Biochemist: The target is a reverse transcriptase zinc-binding domain-containing protein from Mytilus, possibly just one domain of it: MSSLKFRNLNFGIAETAHPVLHSVGQNLIEIRKATTKVRMLTGTYMLQADKHKFSQYTIDPICLLCHSEIEDILHVLTRCPVLGNERKEYFTPIKQFVTENSPSGTWKLLFNNKLAVTQLILDCTTYTEQLGFKEDSSLQLETLTRHFCFKLHYHRLSLLKKLDF

The starting design is a 79-residue minibinder: NEARKARILREYVAVGLVIGLENPGDREVFFALNELWREIDDALDDPDADLDRLERKLRRVQRRVRRAARRAARRRAAQ

Where do they meet?

Structural biologist: Binder helix 1 lies along the target's L28, I31, T35 and V38. Helix 2 covers target T44, M46 and F54 and offers acidic side chains to R32. Every structure and binding effect here is a prediction, however plausible, and none is measured.

Biochemist: Call the best design so far the template. Is Y12Q+R27Q predicted to improve on it?

Structural biologist: No, it makes binding worse. The binder's Y12 ring lies against target T35 and R39, whereas glutamine only hydrogen-bonds to R39. Q27 still touches target F54 but lacks arginine's hydrogen bond to that backbone. Either loss could matter.

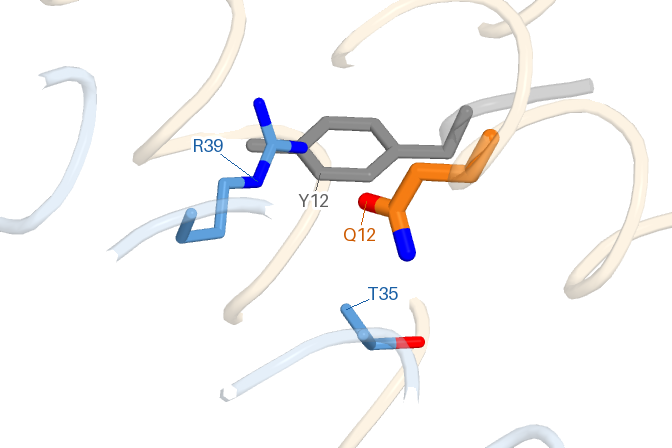
Y12Q beside target T35 and R39, with the old side chain gray, the new one orange and target residues blue. The close-ups each come from a single predicted structure, whose polar contacts are dashed; the description keeps to bonds found in a majority of the models.

Biochemist: Is L21M+A69M likely to gain or lose affinity?

Structural biologist: Likely neither. Binder L21 only grazes target L4 and F6, A69 has no stable contact, and neither methionine finds a partner. The template stays.

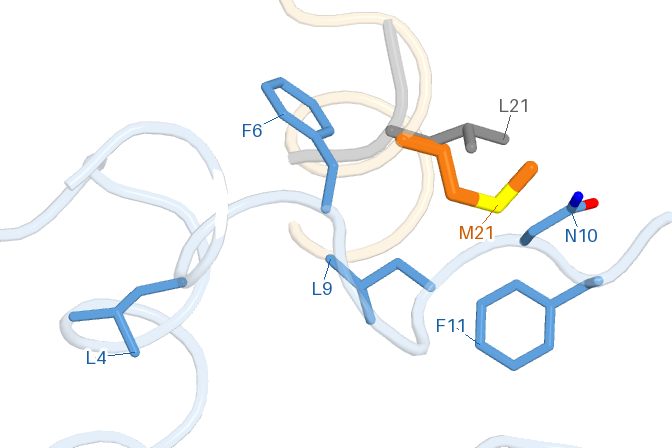
L21M near target L4, F6 and F11.

Biochemist: Is complex formation favored or disfavored by F31L+R66Y?

Structural biologist: Disfavored, in the prediction. Binder F31 rests on target M46 and F54, and leucine holds neither, suggesting that the ring's reach matters. Position 66, in helix 3, scarcely meets the target either way.

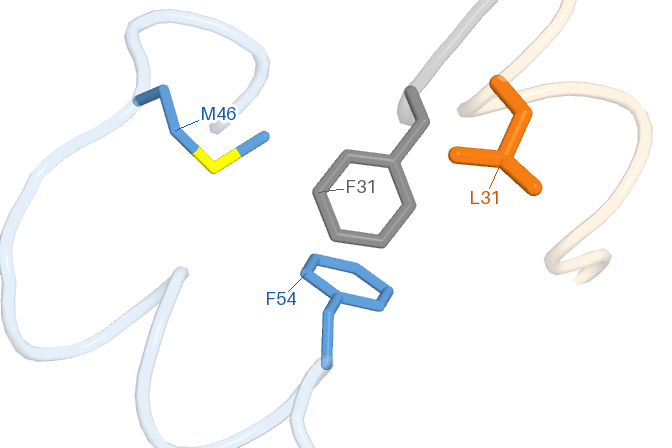
F31L with target M46 and F54.

Biochemist: Does E22M+L44W hold onto the target as well as the template?

Structural biologist: No, it is predicted to hold on far less well. Tryptophan at binder 44 adds target L28 to leucine's contact with R32, but the neighboring D45 loses its salt bridge to R32. The bulky ring may disturb that pairing. Position 22 stays off the target.

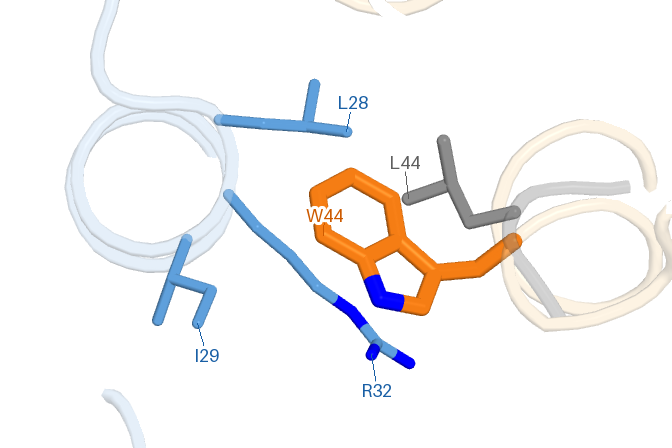
L44W with target L28, I29 and R32.

Biochemist: True or false: F30L+L44T changes binding very little.

Structural biologist: False; modelled binding deteriorates. Binder F30 spans target T44, M46, D50 and F54, while leucine keeps only F54, and binder N34 loses its backbone partner, target T44. Threonine at binder 44 keeps R32 and adds L28, so I suspect the missing ring.

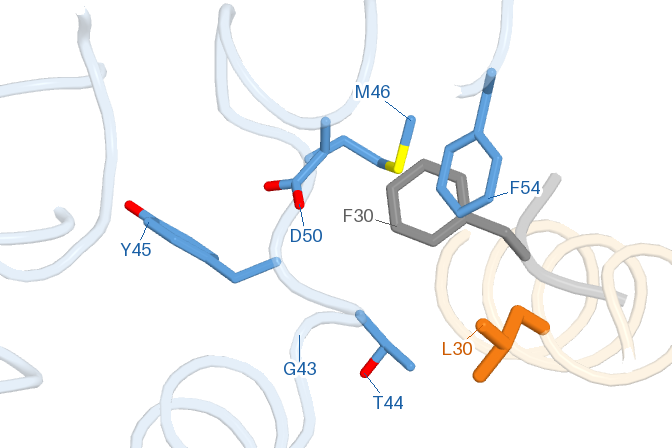
F30L with target T44, M46, D50 and F54.

Biochemist: Does K5R+L9W improve binding?

Structural biologist: No, predicted binding is much worse. In helix 1, position 5 still touches target L28, and position 9 still touches I31, R32 and T35. Tryptophan may be too large there, since binder L17, V18 and W37 all shed contacts, but arginine could share the blame.

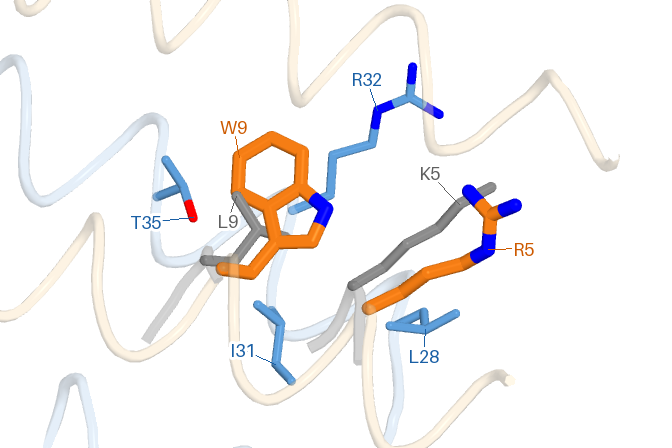
L9W and K5R with target L28, I31, R32 and T35.

Biochemist: Would you expect K5R+Y12E to gain or lose affinity?

Structural biologist: To lose a great deal. The candidate has no reliable predicted placement, so I cannot describe new contacts. Glutamate removes the binder ring lying on target T35 and R39, but K5R appears in both of these steep declines, and the effects cannot be separated.

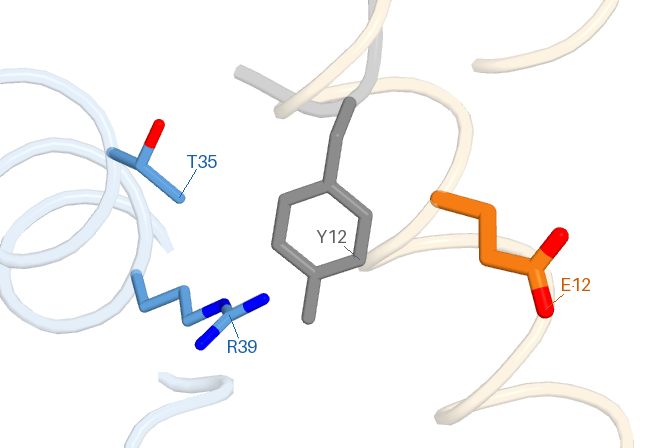
Y12E with target T35 and R39.

Biochemist: Does V18A+L44W favor or disfavor the complex?

Structural biologist: It is predicted to disfavor it. Alanine in helix 1 loses valine's contact with target F11. Binder W44 again lies on target L28 and R32, this time without costing the salt bridge, so that loss cannot explain both tryptophan candidates.

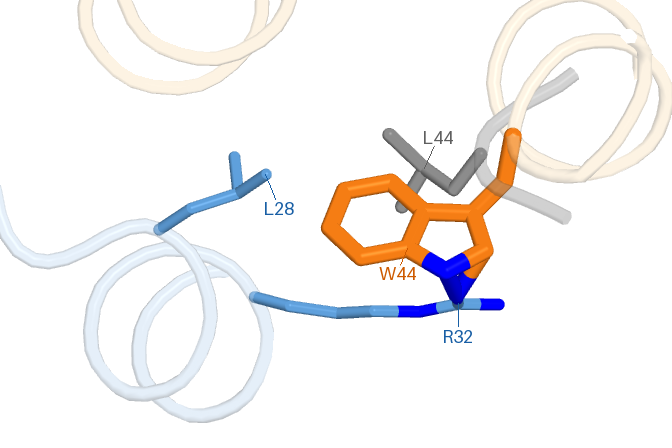
L44W with target L28 and R32.

Biochemist: Does E22A+I40A hold on as well as the template?

Structural biologist: Yes, and even better in the prediction, so it becomes the template. Neither original side chain has a stable target contact, and the alanines add only a brush between A22 and target L9. Instead, the binder shifts: its A6, L17 and L21 gain target Q26, L41 and T42 respectively, while its L9 leaves I31, R32 and T35. Smaller side chains may let the helices settle differently, though neither mutation earns sole credit.

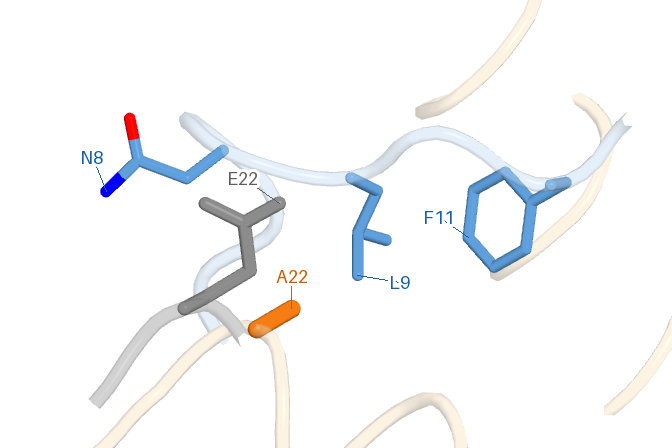
E22A near target N8, L9 and F11.

Biochemist: True or false: R10Y+R64E makes little difference against this template.

Structural biologist: True, as modelled, so we keep the template. Binder R10 touches target V24 and I31 and hydrogen-bonds to the G25 backbone. Tyrosine covers target A17, L21, V24 and Q26 and bonds to the L21 backbone, apparently an even trade. Binder 64 only skims the target's N-terminus.

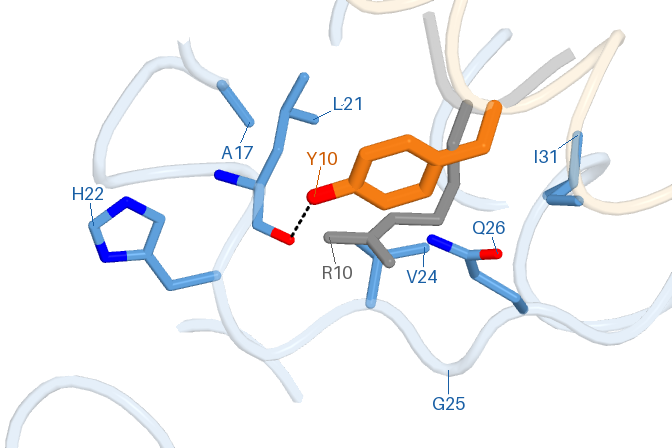
R10Y with target A17, L21, V24, G25, Q26 and I31.

Biochemist: Does V13A+L36F improve binding?

Structural biologist: No, the prediction is worse. Binder V13 nestles among target L21, A34, T35 and V38; alanine reaches only T35, probably leaving that largely nonpolar patch underfilled. F36 loses leucine's contact with target M1, and the binder shifts, giving up its recent contacts with Q26 and L41.

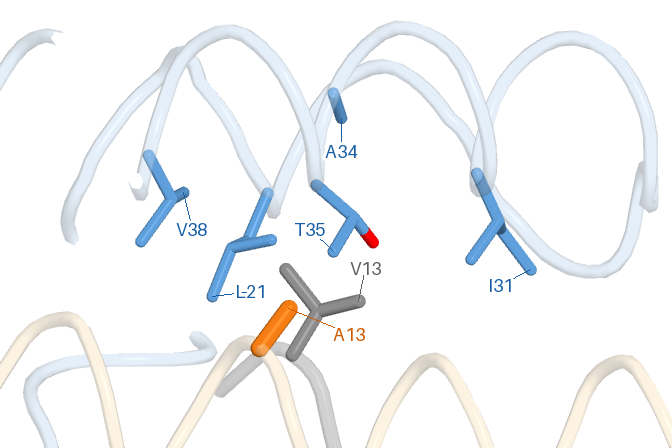
V13A with target L21, A34, T35 and V38.

Biochemist: Is L17Y+N23D likely to gain or lose affinity?

Structural biologist: Likely to lose it. Binder L17 sits against target H18, V38 and L41. Tyrosine picks up F6 and V20 but leaves L41, perhaps because a rigid ring fits poorly there. Position 23, in a binder loop, has no lasting contact either way.

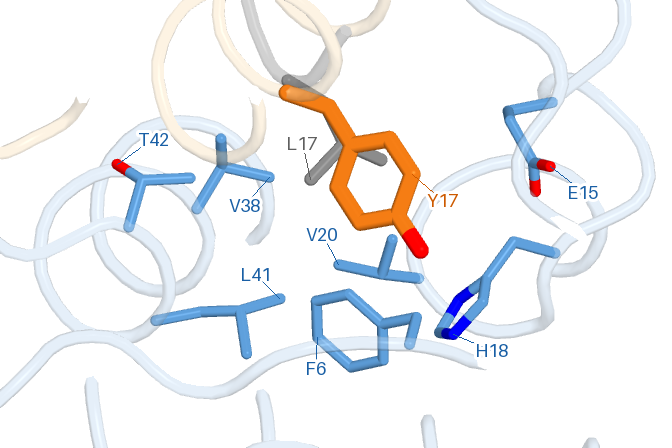
L17Y with target F6, H18, V20, V38 and L41.

Biochemist: Is complex formation favored by L17M+A69P?

Structural biologist: Neither favored nor disfavored in the prediction, so the template stands. Flexible methionine keeps all of leucine's partners, including target L41, and adds V20. Proline loosens helix 3's contact with target F11, and binder D41 loses its salt bridge to R39, with no evident net cost.

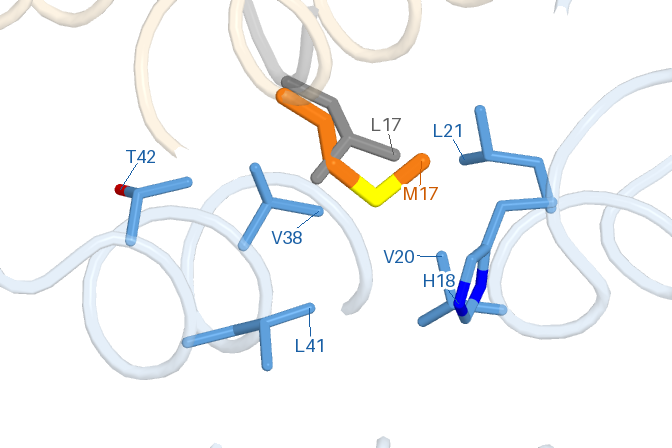
L17M with target H18, V20, V38 and L41.

Biochemist: Does E28S+R64V hold on as well?

Structural biologist: Yes, just as well by prediction, and the template is unchanged. Binder 28 stays clear of the target. Valine at 64 settles on target F6, which arginine only brushes, but this peripheral contact seems to add little.

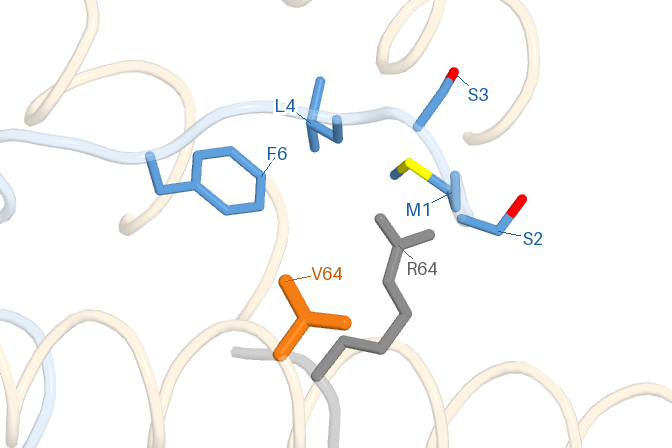
R64V near target M1, S2, L4 and F6.

Biochemist: True or false: G16A+F30H leaves binding much as it is.

Structural biologist: False; computed binding deteriorates. Histidine keeps phenylalanine's partners, target T44, M46, D50 and F54, and binder 16 still only grazes T42, so the contacts don't explain it. A smaller, more polar ring may suit M46 and F54 less well.

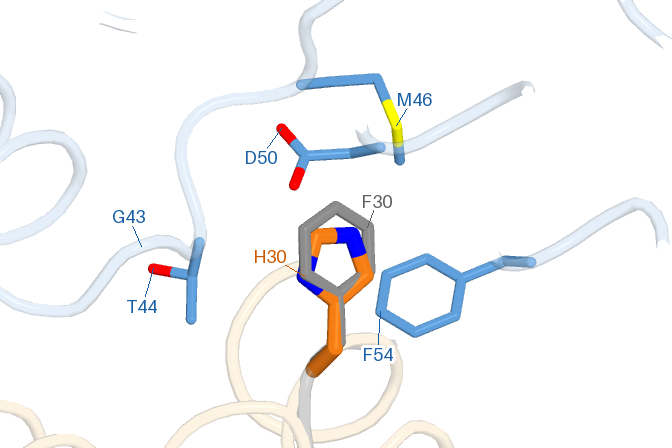
F30H with target T44, M46, D50 and F54.

Biochemist: Does V18E+V65I improve binding?

Structural biologist: No, it is predicted to be roughly neutral, and we keep the template. Binder 18 leaves target F11, and 65 leaves F6 and F11. The binder shifts, and its L44 backbone gains a hydrogen bond to target R32. That may compensate, or those loop contacts may be dispensable.

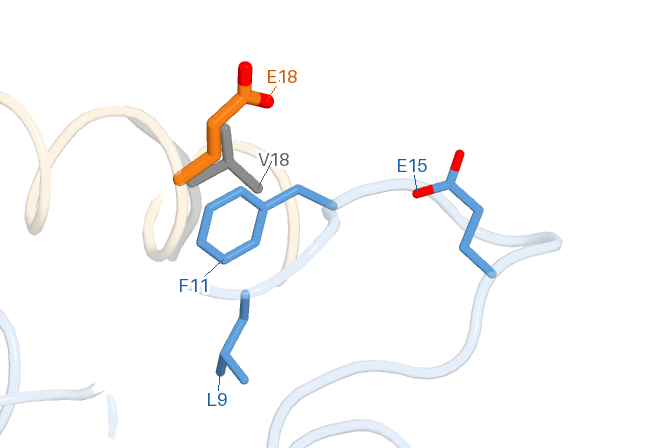
V18E near target L9, F11 and E15.

Biochemist: Is L44Y+Q62M likely to gain or lose affinity?

Structural biologist: Likely to gain, and it becomes the template. Binder L44 touches target L28 and R32; tyrosine keeps both, adds I31 and T35, and hydrogen-bonds to T35. It thus covers the surface that binder L9 has vacated. Position 62 stays off the target, so tyrosine is the probable cause, though it is not isolated. The tryptophan candidates had the earlier template, so they are no direct comparison.

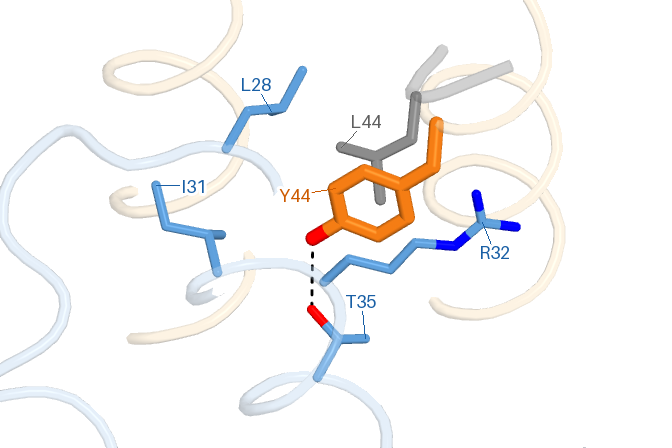
L44Y with target L28, I31, R32 and T35.

Biochemist: Which design comes out best overall?

Structural biologist: That one, carrying E22A+I40A+L44Y+Q62M. It has a confidently modelled interface and is predicted to bind far better than the start: NEARKARILREYVAVGLVIGLANPGDREVFFALNELWREADDAYDDPDADLDRLERKLRRVMRRVRRAARRAARRRAAQ

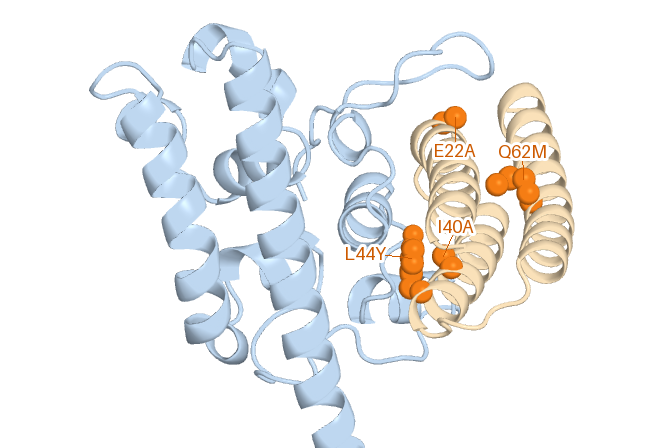
The whole final complex, with the target pale blue, the binder pale orange and side chains that differ from the start as orange spheres.

Biochemist: So what does this target want from a binder?

Structural biologist: The predictions favor phenylalanines at binder 30 and 31 against target M46 and F54, valine at 13 against T35 and V38, and leucine or methionine at 17 against V38 and L41. At 44 they favor tyrosine, which offers a ring to target L28 and I31 and a hydroxyl to T35, in a design with alanines at 22 and 40.

Around these, binder W37 lies on target T35, V38 and R39, while D41 and D45 pair with R39 and R32. Binder R10, R27 and N34 hydrogen-bond to the target backbone, and tyrosine can stand in at 10. Changes in helix 3 seem to matter little.

The predictions argue against shrinking binder 13, 30 or 31, and against tyrosine at 17, tryptophan at 9 or 44, arginine at 5, and glutamine or glutamate at 12. Every candidate carries a pair of mutations, so each of those warnings remains an inference.